The target surface covered by the binder is a helical face with a loop beside it, where greasy patches sit among charged and polar side chains. It belongs to an ArsR family transcriptional regulator from Pseudomonadota, and the sequence shown may be one domain of it. ArsR proteins are typically DNA-binding repressors. The binder is a minibinder of 82 residues. Both the structures and the verdicts below come from a computational model that judges predicted interfaces; nothing here is measured.

Target sequence: MDAFSIQKARREQTRWRVLCWLDAHRPERMTDLALLALVQTLYQDATIHELQRELDYLADRNLLSIKRKGERWAMRLTYQGVDIVEYTVPCPDGIGRPKNPA
Starting binder, the first reference: MKSSKKKSLIRRRKELREAFKKLIEQGDLDDEEKRMFEAALSLFENNDDEEADEESVEVLKEVLTALIREIRRRRRRRRRRR

Computed backbone of the complex, before any changes:
Amino acid sequence: MDAFSIQKARREQTRWRVLCWLDAHRPERMTDLALLALVQTLYQDATIHELQRELDYLADRNLLSIKRKGERWAMRLTYQGVDIVEYTVPCPDGIGRPKNPA
Amino acid sequence: MKSSKKKSLIRRRKELREAFKKLIEQGDLDDEEKRMFEAALSLFENNDDEEADEESVEVLKEVLTALIREIRRRRRRRRRRR
Repeated sequence: MDAFSIQKARREQTRWRVLCWLDAHRPERMTDLALLALVQTLYQDATIHELQRELDYLADRNLLSIKRKGERWAMRLTYQGVDIVEYTVPCPDGIGRPKNPA
Repeated sequence: MKSSKKKSLIRRRKELREAFKKLIEQGDLDDEEKRMFEAALSLFENNDDEEADEESVEVLKEVLTALIREIRRRRRRRRRRR
């Protein structure tokens, strides 16, 4: 597996796991620091900049909203993000949703 | 006093570490869940308890809460599939 494919899979899995953790945590927002710690259970070398890039990706697609207070970010799923996690809509490209719910 | 606040942070961090350990010991975790909790427990190994600050303690609390809620949600889904 080449470096491009590995990086693509990591981004897509990170995006999916973020949506899942936010869904489980509803209705409270989760901070970027907490999400980073959670991503690091999958990818030990994950950085805050890497995570924030994926959060922007999801926010640009209206799957989550970001509240920025100084240097800290707090995220919550949008209605559209909930639909993806609950398998009520098709999964867009770029998100590594498993074919079947876990 | 700053010393009293520091002692409170150290105590809360130790309490969170013990909560993680108890969840692992309860033995009701599958292999994937156990790996996630063990990885999260390693976060306490990255920092000395004496280095505790407000932000790091709140992050650990948030992580523990998220993992507990994810496990509960997974268990509800497994029961509904039957």

On the target, the site runs along helical residues R17 to H25 and L33 to T41, joined by the loop around R26 to T31; R72 and the tail residues P101 and A102 lie at its edges. The binder meets it mostly with helix 3. There, E55 and V59 touch target L33, E62 hydrogen-bonds to T31, and V63 and L67 reach L38. Further along, A66 contacts M30, R69 pairs with E28, E70 with R17, and R73 with D23. Helix 2 adds A39 against T41.

The first variant carries V63F, A66V and R77M, all on helix 3. The combination is predicted to be very harmful, and the reference stays. In the reference, V63 lies against target A34 and L38, A66 touches M30, and R77 only grazes V85 and A102. The model cannot place the variant reliably, so its new contacts can't be read. Added bulk at 63 and 66 may fit poorly, but the three mutations are not separated.

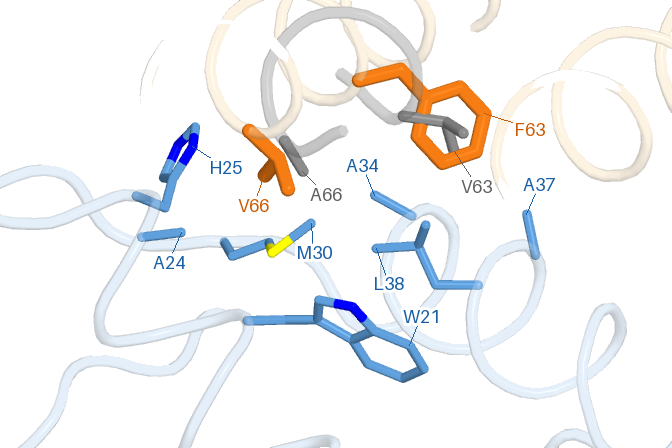
Close-up of V63F and A66V, old side chains gray and new ones orange, with target residues in blue, among them W21, M30, A34 and L38. Only one of the repeated predictions is pictured each time, with dashes for its possible hydrogen bonds; some don't hold up in repeat predictions, and the text doesn't count them.

Next comes E62Q, in the middle of helix 3. This single mutation is predicted to be helpful, and the variant becomes the reference. E62 touches target M30, T31 and A34 and hydrogen-bonds to T31, both its side chain and its backbone. Q62 keeps both hydrogen bonds and the contacts with M30 and A34, and adds H25. Binder R69 also gains a hydrogen bond to the backbone of R26. A neutral amide seems to do this polar job without needing the negative charge.

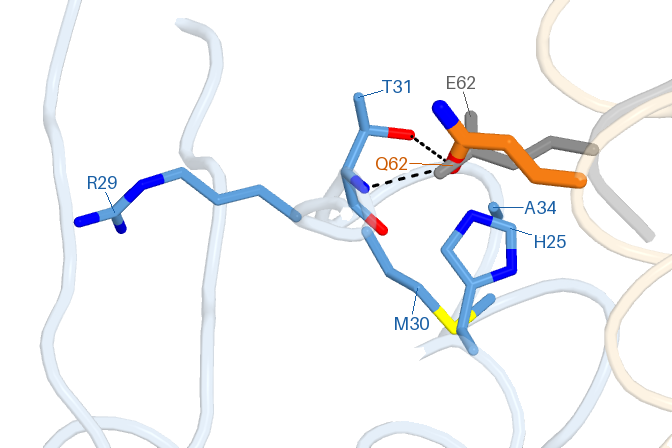
Close-up of E62Q with target residues H25, R29, M30, T31 and A34.

The following variant tests E32F, on helix 2. It is predicted to be harmless, with no real change, so the reference stays. Neither E32 nor F32 has a steady contact with the target, which probably explains why even so large a swap in chemistry hardly registers.

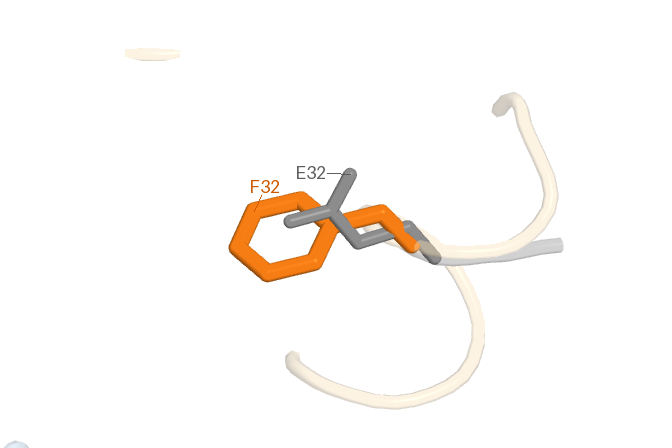
Close-up of E32F, with no target residue close enough to be drawn.

A39K on helix 2 is then combined with L67F and R73Q on helix 3. The modelled interface deteriorates, and the reference is kept. K39 still touches target T41 and gains a hydrogen bond to Q44, while F67 keeps the contact with L38. At 73, however, the arginine's salt bridge with D23 is gone, and the neutral glutamine only brushes that residue. A66 also loses M30. The missing charge pair may contribute, though the trio hides each mutation's share.

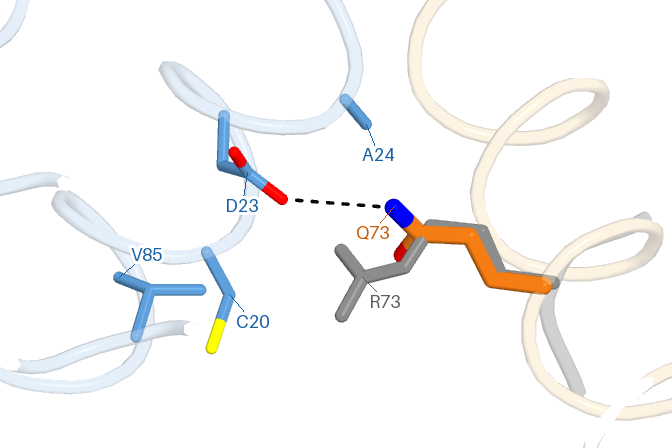
Close-up of R73Q with target residues C20, D23, A24 and V85.

Another trio brings M36Q and L43F on helix 2 and R73K on helix 3. Together they are predicted to be helpful, and all three are carried into the new reference. M36 merely skims target T41, whereas Q36 hydrogen-bonds to it. Position 43 shifts from A37 to Q40 as leucine becomes phenylalanine. K73 preserves the salt bridge with D23, although it also sits near the like-charged R26. A polar side chain at 36 plausibly suits the threonine, but no single mutation can claim the gain.

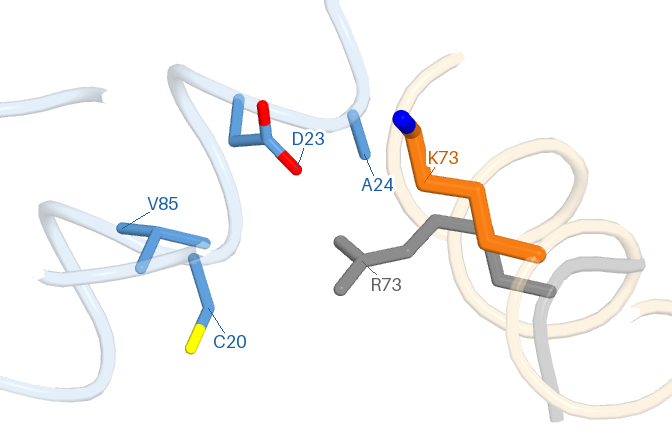
Close-up of R73K with target residues C20, D23, A24 and V85.

A39T, E55D and R77H make up the next variant. It is predicted to be harmful, and the reference stands. T39 still meets target T41, and H77 picks up a contact with P101 where R77 had only grazed A102. E55 had both touched L33 and formed a salt bridge with R72; D55 keeps the salt bridge but loses L33. Aspartate's shorter side chain may be the reason for that lost contact, but whether it drives the overall result is unresolved.

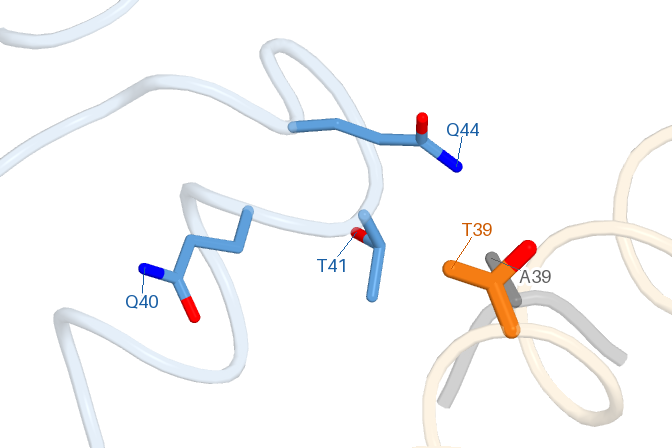
Close-up of A39T with target residues Q40, T41 and Q44.

Two hydrophobic swaps on helix 3 follow, V59M and A66L. The modelled interface deteriorates badly, so neither is kept. M59 holds the same target neighbours as V59, L33 and A34. L66 touches more than A66 did, adding A24, H25 and L38 to W21 and M30. Yet R69 loses A24 and its salt bridge with E28, and K73 loses its own with D23. The larger side chain at 66 may crowd out these charged partners, though V59M is not ruled out as a cause.

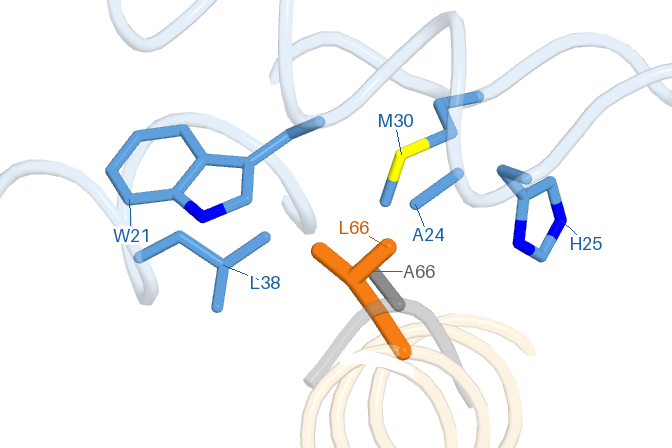
Close-up of A66L with target residues W21, A24, H25, M30 and L38.

On helix 2, A40F is paired with F43V. The pair is predicted to be very harmful, and the reference is retained. A40 only skims target T41, while F40 settles against A37. F43 had been resting on Q40; V43 has no steady target contact, perhaps because valine is too small to reach. Which mutation costs more can't be told.

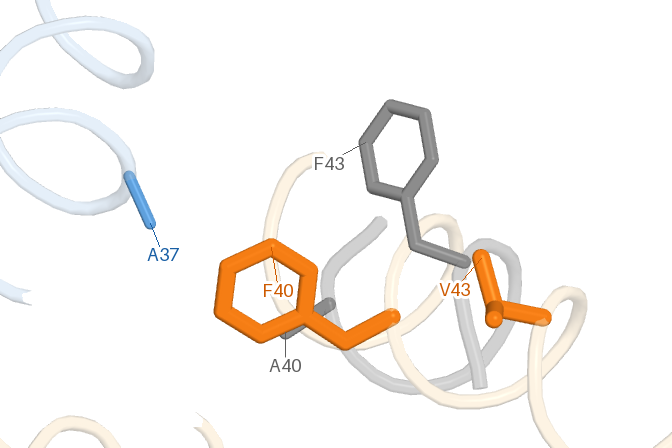
Close-up of A40F and F43V, with the old binder laid onto the new pose and target residue A37 drawn.

S56T is tried alone on helix 3. It is predicted to be harmless, about level with the reference, which stays. Neither serine nor threonine holds a steady contact with the target here, so a small change of this kind has little to disturb.

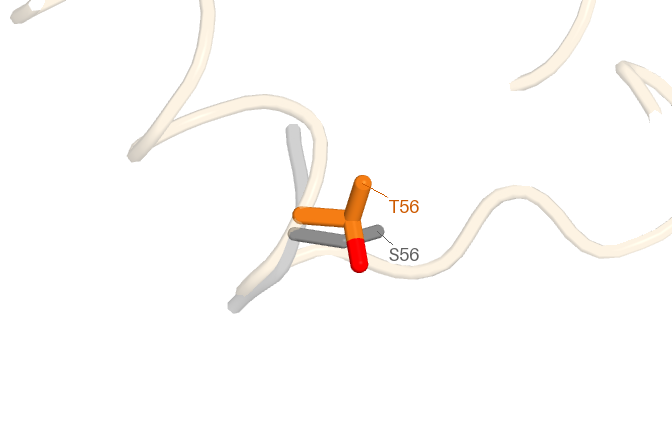
Close-up of S56T, with no target residue close enough to be drawn.

The next variant has E55Q and E70A, both on helix 3. It is predicted to be harmful and is set aside. Q55 still touches target L33 but gives up the salt bridge with R72. E70 had a salt bridge with R17 and a hydrogen bond to W21; A70 has neither and just grazes A24. Removing two negative charges that face target arginines is a likely reason, with the two losses inseparable.

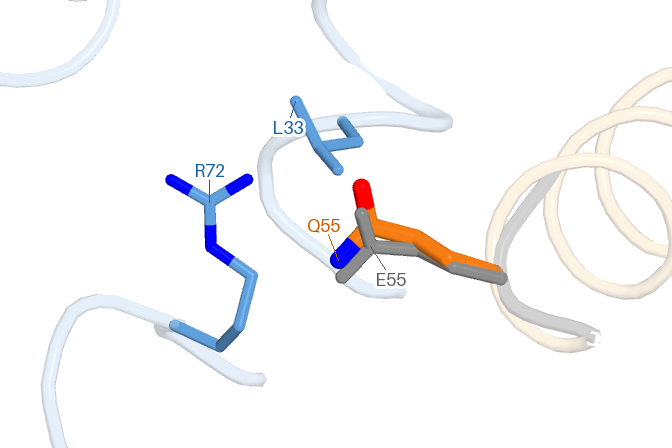
Close-up of E55Q with target residues L33 and R72.

R69Y comes by itself, on helix 3. The modelled interface deteriorates, and R69 remains. Y69 still lies against target A24, but the hydrogen bonds to the backbone of H25 and R26 disappear, as does the salt bridge with E28. Elsewhere, E70 gains contact with W21 and A66 loses M30. Tyrosine carries no positive charge to pair with E28, which probably accounts for part of the loss.

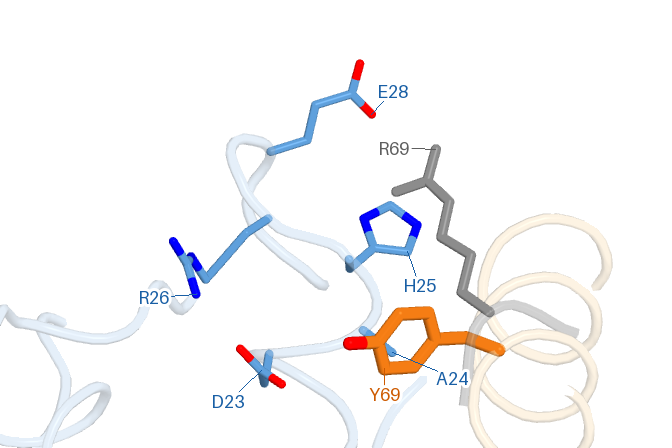
Close-up of R69Y with target residues D23, A24, H25, R26 and E28.

A39S, again a lone mutation, sits on helix 2. It is predicted to be harmless, with no clear change, and the reference is kept. S39 touches target T41 just as A39 does. Both side chains are small, which may be why they are interchangeable.

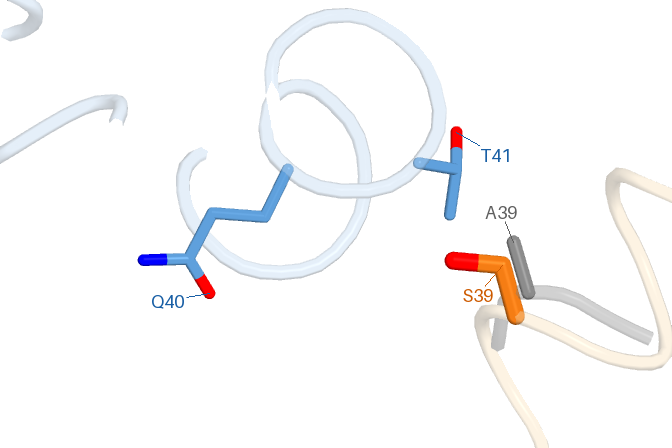
Close-up of A39S with target residues Q40 and T41.

Helix 3 then receives V59L and A66F together. This is predicted to be very harmful, and the reference stands. V59 contacts target L33 and A34, and A66 contacts W21 and M30, but the variant has no reliable predicted placement, so what replaces those contacts is unknown. Bulk at 66 is again a suspect, not an isolated cause.

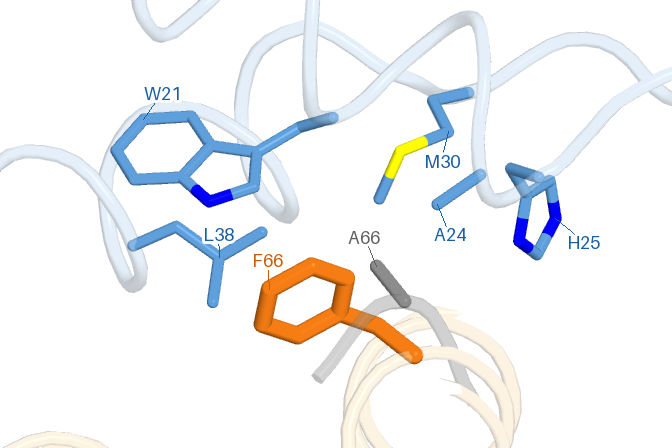
Close-up of A66F with target residues W21, A24, H25, M30 and L38.

A39Y on helix 2 is joined by V59D on helix 3. The pair is predicted to be harmful, and the reference does not change. Y39 adds target Q40 to the contact with T41. D59 trades L33 and A34 for a hydrogen bond to T31 and a salt bridge with R72. Alongside this, E55 loses L33 and R69 loses its salt bridge with E28. Placing a charge where valine met greasy neighbours may cost more than the new polar contacts return.

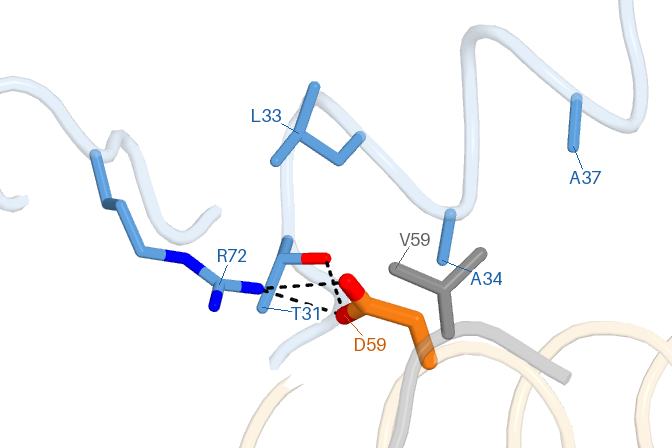
Close-up of V59D with target residues T31, L33, A34, A37 and R72.

E70D and K73R, one helical turn apart on helix 3, form the next variant. It is predicted to be harmful, and both positions revert. D70 touches target W21 but loses the salt bridge with R17 and the hydrogen bond to W21. R73 keeps the salt bridge with D23 and adds a hydrogen bond to that residue's backbone and contact with A24. Since 73 gains contacts, the shorter acid at 70 is the likelier weakness.

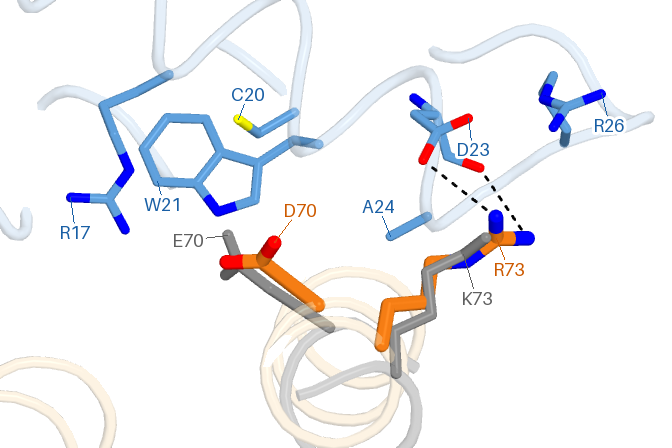
Close-up of K73R and E70D with target residues R17, C20, W21, D23, A24 and R26.

F43R on helix 2 is combined with R81A near the end of helix 3. The pair is predicted to be helpful, and the variant becomes the reference. R43 reaches both A37 and Q40 on the target and hydrogen-bonds to Q40, where F43 only lay against it. R81 had barely met P101 and A102, and A81 has no steady contact. The polar partner gained at 43 is a plausible source of the improvement, although R81A was not tested alone.

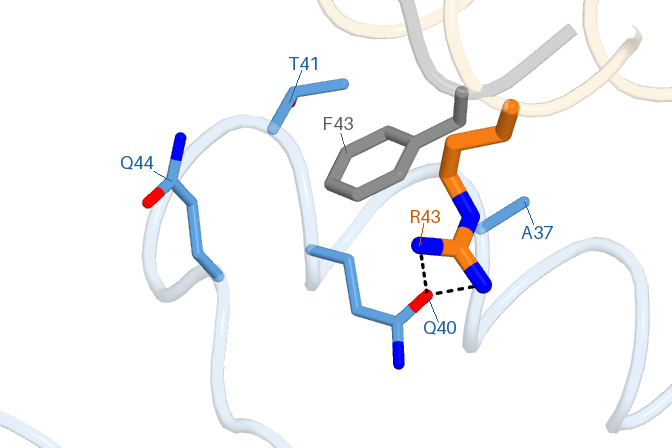
Close-up of F43R with target residues A37, Q40, T41 and Q44.

The last variant pairs V59A with K73R, both on helix 3. It is predicted to be harmful, and the reference stays. A59 still touches target L33 and A34, and R73 keeps its salt bridge with D23 while adding a hydrogen bond to the backbone there. E55, however, loses L33. These contacts do not clearly explain the decline.

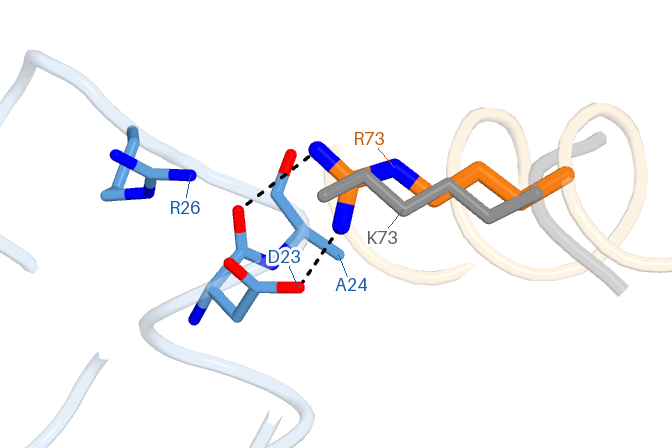
Close-up of K73R with target residues D23, A24 and R26.

The best design is therefore the variant that brought in F43R and R81A, which also carries M36Q, E62Q and R73K. It is predicted to be far better than the starting binder, with a confidently modelled interface.

Final binder: MKSSKKKSLIRRRKELREAFKKLIEQGDLDDEEKRQFEAALSRFENNDDEEADEESVEVLKQVLTALIREIRKRRRRRRRAR

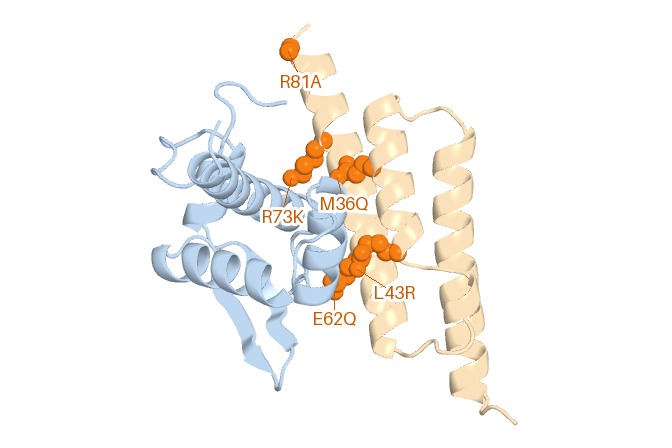
The whole final complex, target pale blue and binder pale orange, with the side chains that differ from the start as orange spheres.

What the predictions favor for this target is a helix 3 that alternates small hydrophobic side chains with well-placed charges. V59 suits L33 and A34: methionine, leucine, aspartate and alanine all appear only in variants that lose ground, though always with a companion mutation. A66 looks best left small, since valine, leucine and phenylalanine each accompany a large decline. V63 and L67 supply the contact with L38.

Among the polar positions, Q62 has the clearest support, because E62Q was tested alone. So does R69, whose positive charge faces E28. Acids at 55 and 70 answer R72 and R17, and glutamate appears to serve better than aspartate at both, again with companions involved. Position 73 wants a positive charge for D23; lysine is in the best design, and the case against arginine is only indirect.

On helix 2, position 39 accepts alanine or serine, while larger choices come only in weaker combinations. Q36 and R43 offer polar partners to T41 and Q40. What to avoid, then, is extra bulk at 66, a charge at 59, and the loss of charges that already have a partner. Mutations at positions without target contact, such as 32 and 56, are expected to change little.